# Substitutions in a minibinder against a KIB1-4 beta-propeller protein

The target was a KIB1-4 beta-propeller domain-containing protein from Brassicaceae.

Target sequence: MYRSVDERWTDLEITPDSFFEGIVSFKGKFYAIDRHTGKTTVAEPTLEVNTFQRSRPCDKTRKRWLVTSRDKLLLVEMCTKNRYDFHIPNIREKKIWFEISELDEERNDWDQVEDVDGRVLFLEHHCSFSCLASEIPGFRANSIIFHGHLGRI

Starting binder: MRRVKIEIYDADTDEILEVHTLLVNDDNEVVGAEGGDGYFILEIDVTGPFVMRIVEEEEVEEEEQ

Structure prediction before any mutation:
Amino acid sequence: MYRSVDERWTDLEITPDSFFEGIVSFKGKFYAIDRHTGKTTVAEPTLEVNTFQRSRPCDKTRKRWLVTSRDKLLLVEMCTKNRYDFHIPNIREKKIWFEISELDEERNDWDQVEDVDGRVLFLEHHCSFSCLASEIPGFRANSIIFHGHLGRI
Amino acid sequence: MRRVKIEIYDADTDEILEVHTLLVNDDNEVVGAEGGDGYFILEIDVTGPFVMRIVEEEEVEEEEQ
């Protein structure tokens, strides 16, 4: 008898404020990102749970989404860098971009990619998904549709 | 409280994508927006960056929050 995914993920939480964002089912396993540490948790149907960290150094506070793409699982990270403009005192500029990585299941690691196989990635506050751009009118291949809020400036 | 006007633009093309006027508390948290809730939709290439720039700031009357 299998328990629901909500019951199993509740067992994994450390505190009420520790919350996994965007639980995703992929190839019979469940994946989630710890929003505070940036670690990836994978849970198998047998209730075996493993965690791993991306090998390349990264900012642990990035906003992250897990997105399925048919036979691939993608990690999308929103990256920011403050910029300085010498012509405007106290200027507050942020350069914002997305880094996309593909799960390597054998290595338990994320490998950065520059292409999402002609898909459009839809990123929202609590959910994400992808579609082939060729199947939806009006969207460019290898693009991101971000729907969000800055939160803090 | 401050009223902050921002521009969001494509860093490669210099195209302005969004313009918003936000209400920001003393901790720099967005607490409101003029004409909306401060949510926006961007379409960008997966490799393309964008930039948020504060273009105007003004202190405003204290409001209940």

All structures and outcomes here were computed, and none has been confirmed by experiment.

## 1. Positions 40 and 43

The first mutant changed binder F to Y at position 40 and E to Y at position 43. F40 had lain against target F146 and L150, while E43 formed a salt bridge with target R140. Relative to the baseline, the pair was predicted to be detrimental to binding.

Y43 hydrogen-bonded to R140's backbone but lacked the salt bridge. Y40 lost F146, perhaps because its hydroxyl suited that nonpolar patch poorly.

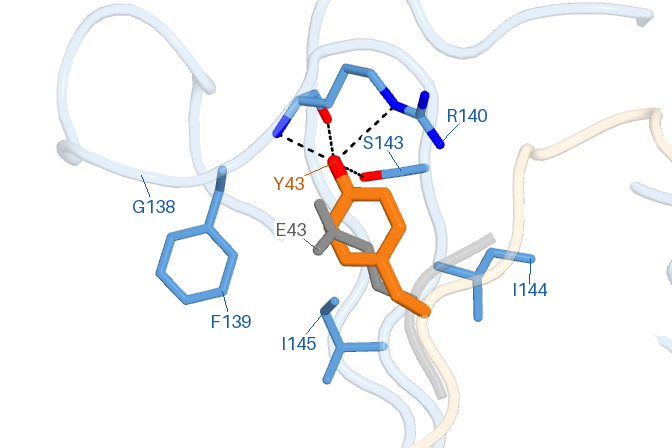
E to Y at position 43 near target R140 and I145, with the old side chain gray, the new orange and target residues blue. The close-ups each come from a single predicted structure, whose polar contacts are dashed; the text counts only contacts that most of the models share.

## 2. Positions 27 and 47

The substitutions were D to E at position 27 and T to V at position 47. These loop residues had made a backbone hydrogen bond with target R152 and touched target E114, respectively. Once they were replaced, the modelled interaction was undermined.

V47 still met E114, but the longer E27 only grazed R152, so the lost hydrogen bond was a plausible cause.

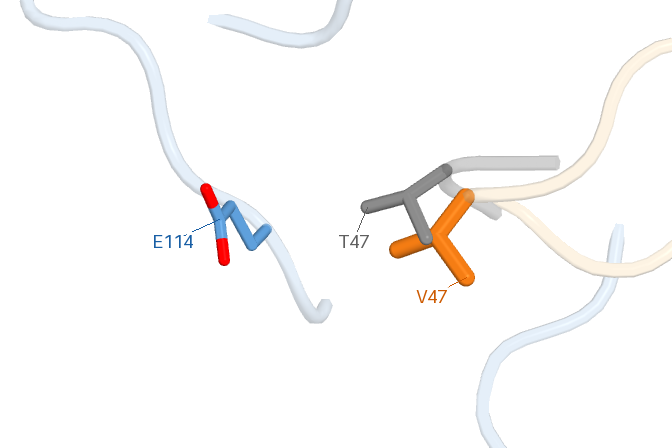
T to V at position 47, beside target E114.

## 3. Positions 39 and 42

This mutant carried Y to F at position 39 and L to M at position 42. Y39 had rested against target G148 and H149, and L42 against target F146. The predicted effect on binding was neutral, and the baseline stayed.

Both replacements kept those contacts, suggesting that the tyrosine hydroxyl was dispensable and that position 42 accepted another hydrophobic side chain.

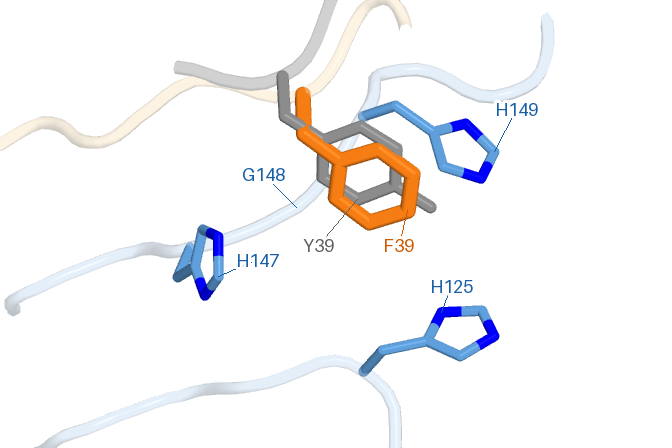
Y to F at position 39, near target H147, G148 and H149.

## 4. Positions 9 and 40

Y to I at position 9 accompanied F to H at position 40. Y9 had hydrogen-bonded to target E93, and F40 had paired its backbone with target G148 while touching F146 and L150. Predicted binding got worse.

I9 made no lasting contact. H40 touched only G148, without the backbone bond, again suggesting that a more polar ring fitted poorly.

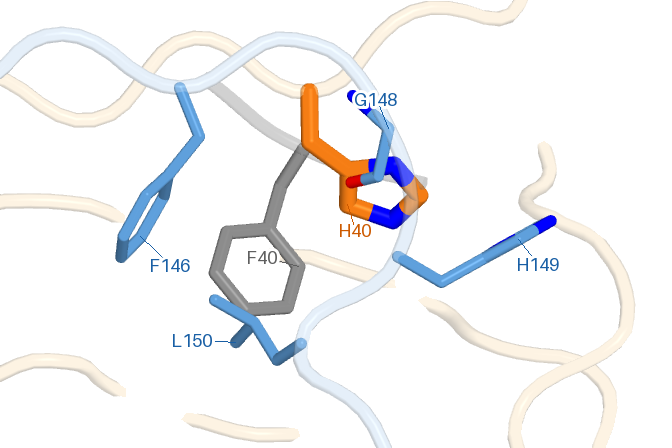
F to H at position 40, among target F146, G148, H149 and L150.

## 5. Positions 28 and 47

Next came N to V at position 28 and T to E at position 47. N28 had shared a backbone hydrogen bond with target I153, and T47 had touched target E114. The substitutions made the binder a poorer predicted partner.

The binder shifted, bringing V28 against target F98 and losing contacts with I153. E47 left E114, possibly through repulsion between like charges.

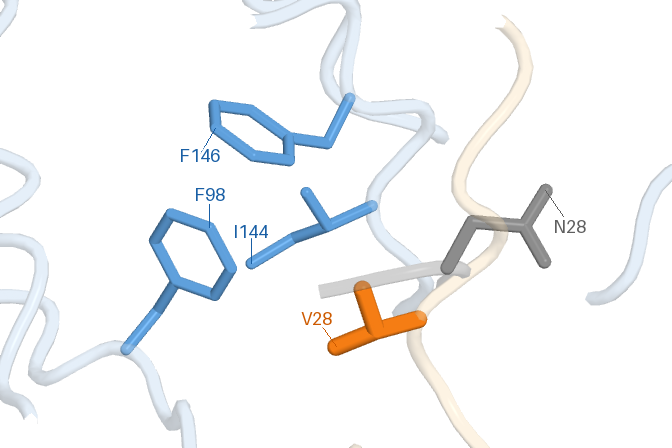
N to V at position 28 near target F98, I144 and F146, with the old binder overlaid on the new pose.

## 6. Positions 39 and 52

This mutant combined Y to L at position 39 with M to H at position 52. Y39 had touched target G148 and H149; M52 had lain among target K94, L150 and I153. Together, the changes were predicted to be severely detrimental to binding.

No reliable binding arrangement emerged, so contacts could not show whether losing the ring at 39 or introducing one at 52 was responsible.

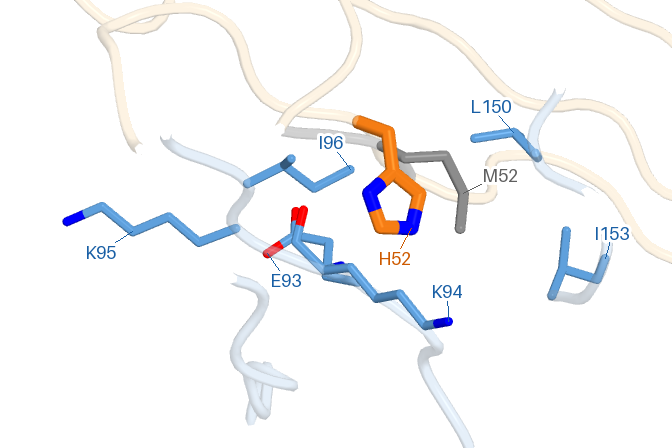
M to H at position 52, overlaid on the earlier pose near target K94, L150 and I153.

## 7. Positions 28 and 38

The substitutions were N to G at position 28 and G to P at position 38. N28 had bonded to target I153's backbone, while G38 only brushed target G148 and H149. With these made, the modelled interaction was strengthened, and the mutant became the baseline.

G28 kept its backbone bond, P38 settled against H149, and binder R2 hydrogen-bonded to I153's backbone. Glycine may have eased a turn, or proline may have steadied its loop.

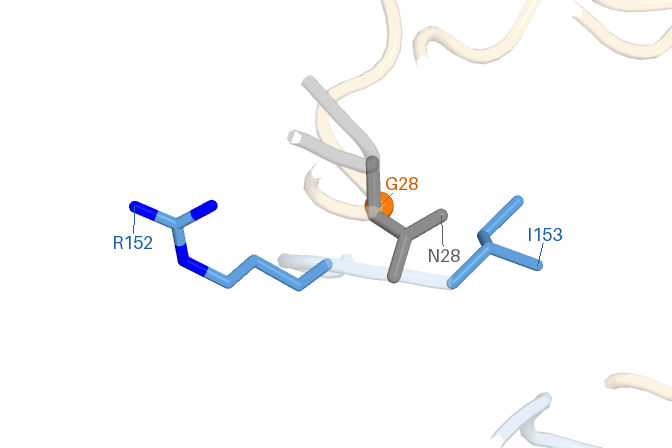
N to G at position 28, beside target R152 and I153.

## 8. Positions 41 and 52

I to L at position 41 was paired with M to E at position 52. I41 had touched target H147, and M52 target K94 and I153. Judged against the baseline, the computed effect was neutral, and neither was kept.

L41 additionally reached target I145 and F146, while E52 retained only the backbone bond to K94. Either methionine's packing was dispensable or the gain offset its loss.

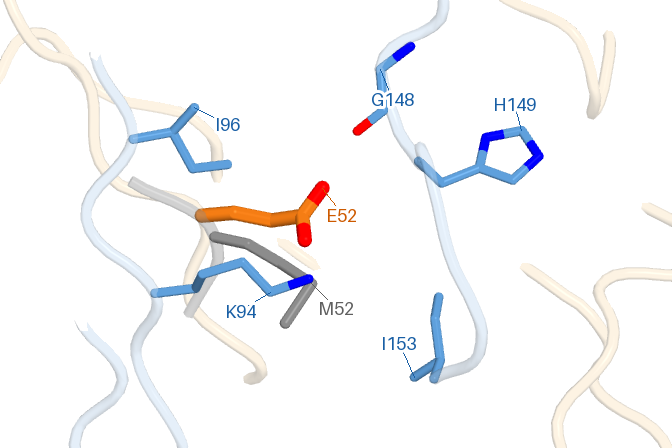
M to E at position 52, near target K94, I96 and I153.

## 9. Positions 2 and 43

This mutant had R to H at position 2 and E to K at position 43. R2 had contacted target N90 and I153's backbone, and E43 had its salt bridge with target R140. Here, predicted binding worsened.

H2 lost steady contact, and K43 touched only target I145. Lysine's positive charge was probably unwelcome beside R140.

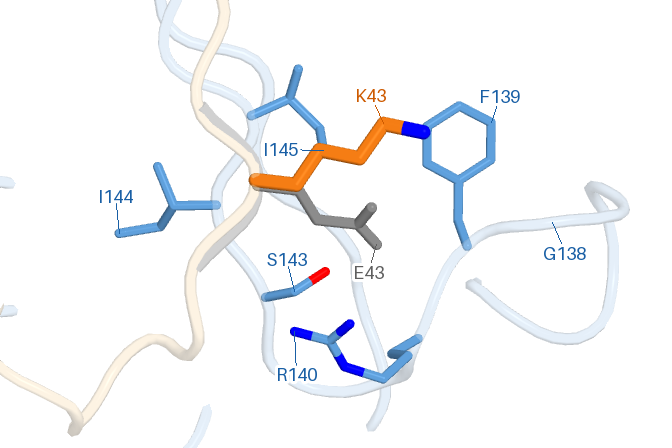
E to K at position 43, near target R140 and I145.

## 10. Positions 41 and 44

The changes were I to Q at position 41 and I to V at position 44. I41 had touched target H147; I44 had met target F98 and paired with target I144's backbone. They made the binder bind better in the model, and both entered the baseline.

Q41 made little contact, whereas V44 kept its predecessor's contacts and also nestled against I144. The smaller side chain may have seated the strand better, though its effect was not isolated.

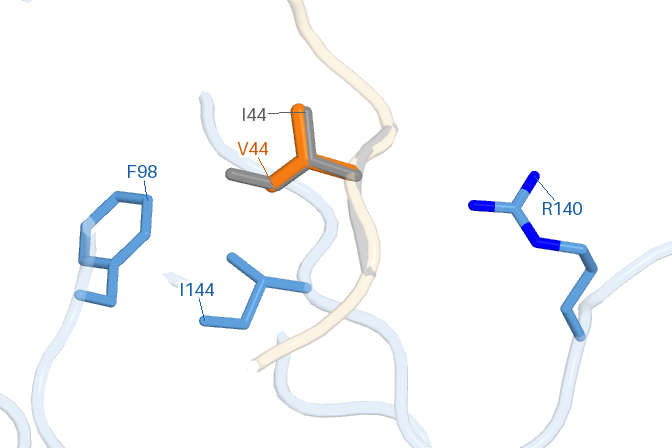
I to V at position 44, near target F98, R140 and I144.

## 11. Positions 6 and 38

I to H at position 6 came with P to E at position 38. I6 had touched target I153, and P38 target H149. Relative to the baseline, the mutant was expected to bind less well.

E38 kept H149 and gained a backbone bond to target L150, but H6 and binder R2 and V24 all lost I153. Loosening around that terminal residue may have outweighed the gain.

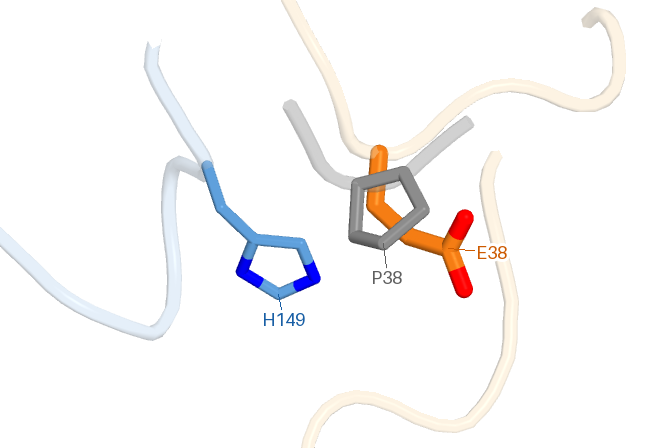
P to E at position 38, beside target H149.

## 12. Positions 47 and 49

This mutant carried T to K at position 47 and P to E at position 49. T47 had touched target E114, and P49 target K95. Once both were changed, the predicted interaction was weakened.

Despite their complementary charges, the new residues scarcely reached those partners. Long, flexible side chains perhaps suited this loop poorly.

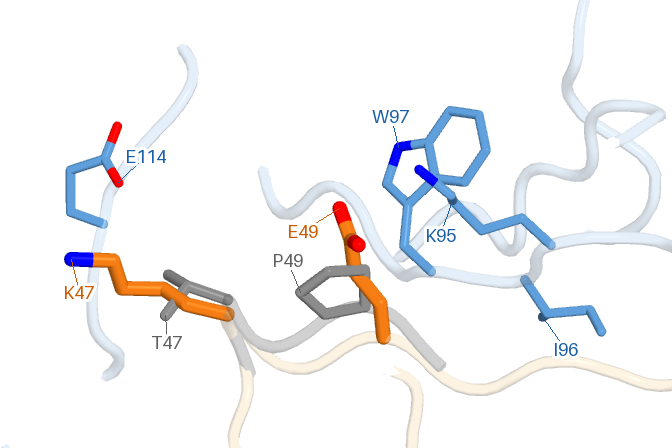
T to K at position 47 and P to E at position 49, near target K95, W97 and E114.

## 13. Positions 28 and 46

The substitutions were G to L at position 28 and V to I at position 46. G28 had bonded to target I153's backbone, while V46 sat among target I100, N142, S143 and I144. The effect was a reduction in predicted binding.

Both kept their contacts, and I46 added target D115 and V116. However, binder R2 lost its bond to I153 and binder E29 left target R152, hinting that leucine disturbed the loop.

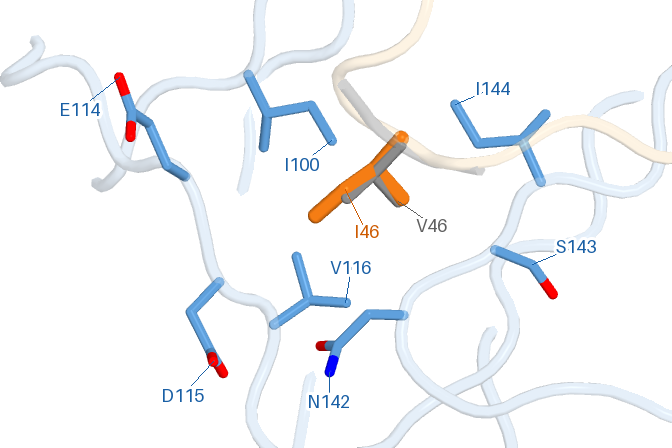
V to I at position 46, among target I100, V116, N142 and I144.

## 14. Positions 22 and 24

L to R at position 22 accompanied V to I at position 24. L22 had skimmed target I153, and V24 had rested against it. For this mutant, modelled binding got worse.

Neither replacement held a contact, and binder D27 and E29 lost target R152. Added charge or bulk probably disrupted the nonpolar surface around I153.

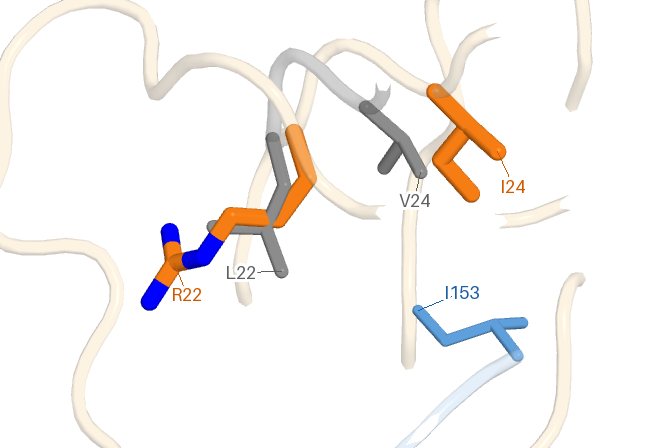
L to R at position 22 and V to I at position 24, near target I153.

## 15. Positions 42 and 48

This mutant combined L to V at position 42 with G to S at position 48. L42 had met target F146 through backbone and side chain; G48 had no regular partner. The pair made the binder bind better in the prediction and was carried forward.

V42 kept F146, S48 remained unengaged, and binder H20, L22 and V30 gained target L150. Valine's preference for strands may have helped, though serine could also have contributed.

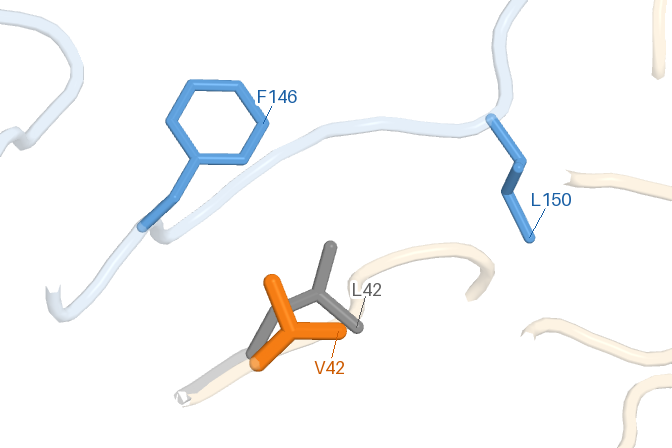
L to V at position 42, near target F146 and L150.

## 16. Positions 43 and 49

The changes were E to Q at position 43 and P to G at position 49. E43 had formed its salt bridge with target R140, and P49 had touched target K95 and W97. They were predicted to be neutral for binding, leaving the baseline in place.

G49 made only glancing contact. Q43 hydrogen-bonded to target S143 and R140's backbone, possibly compensating for the missing salt bridge.

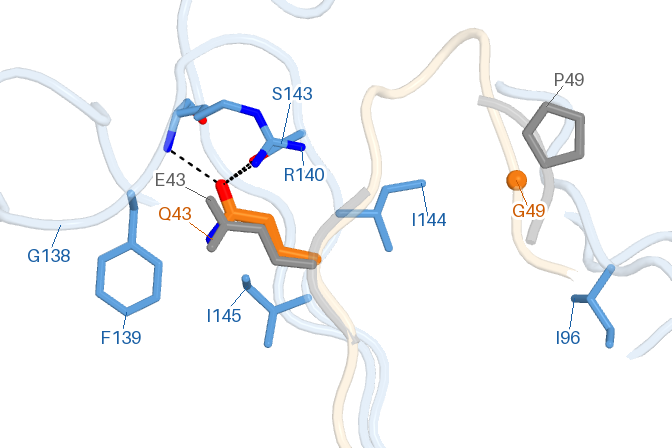
E to Q at position 43 and P to G at position 49, with target R140, S143 and I96.

## 17. Positions 55 and 63

V to I at position 55 came with E to L at position 63. Neither original residue had consistently touched the target. With both changed, the predicted interaction was preserved, and the baseline stood.

The replacements also stayed clear of the target, which probably explained their neutrality.

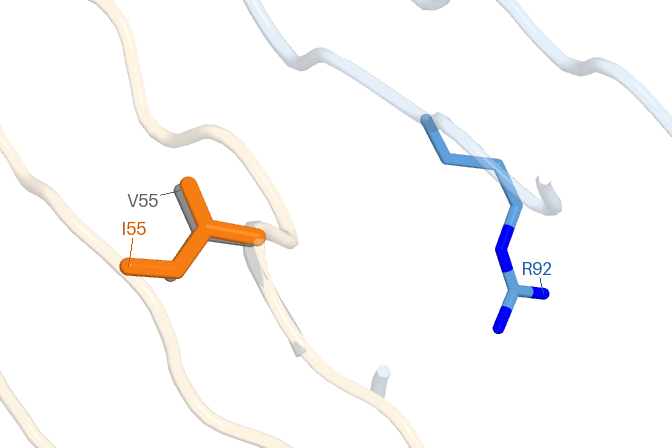
V to I at position 55, shown with target R92.

## What the predictions favor

The best design was mutant 15, which accumulated G28, P38, Q41, V42, V44 and S48. Its interface was modelled confidently, and its predicted binding far exceeded the starting binder's.

Final binder: MRRVKIEIYDADTDEILEVHTLLVNDDGEVVGAEGGDPYFQVEVDVTSPFVMRIVEEEEVEEEEQ

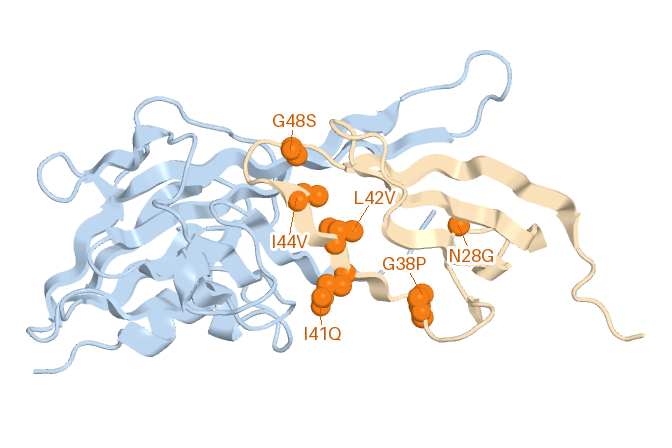
The final complex, with the target pale blue, the binder pale orange and changed side chains as orange spheres.

The modelled interface rested on backbone pairing: binder positions 40, 42, 44 and 46 with target G148, F146, I144 and N142, and binder positions 50, 52 and 54 with target I96, K94 and R92. Binder L22, V24 and V30 provided nonpolar cover for target I153, while binder E43 and D45 paired with target R140.

Since substitutions came in pairs, individual preferences remain inferences. The predictions favored glycine at 28, proline at 38, an aromatic ring at 39, phenylalanine at 40, valine at 42, 44 and 46, glutamate or glutamine at 43, and threonine at 47. They argued against more polar rings at 40, lysine or tyrosine at 43, branched hydrophobic residues at 28, charges at 47, added charge or bulk facing target I153, and especially L39 combined with H52.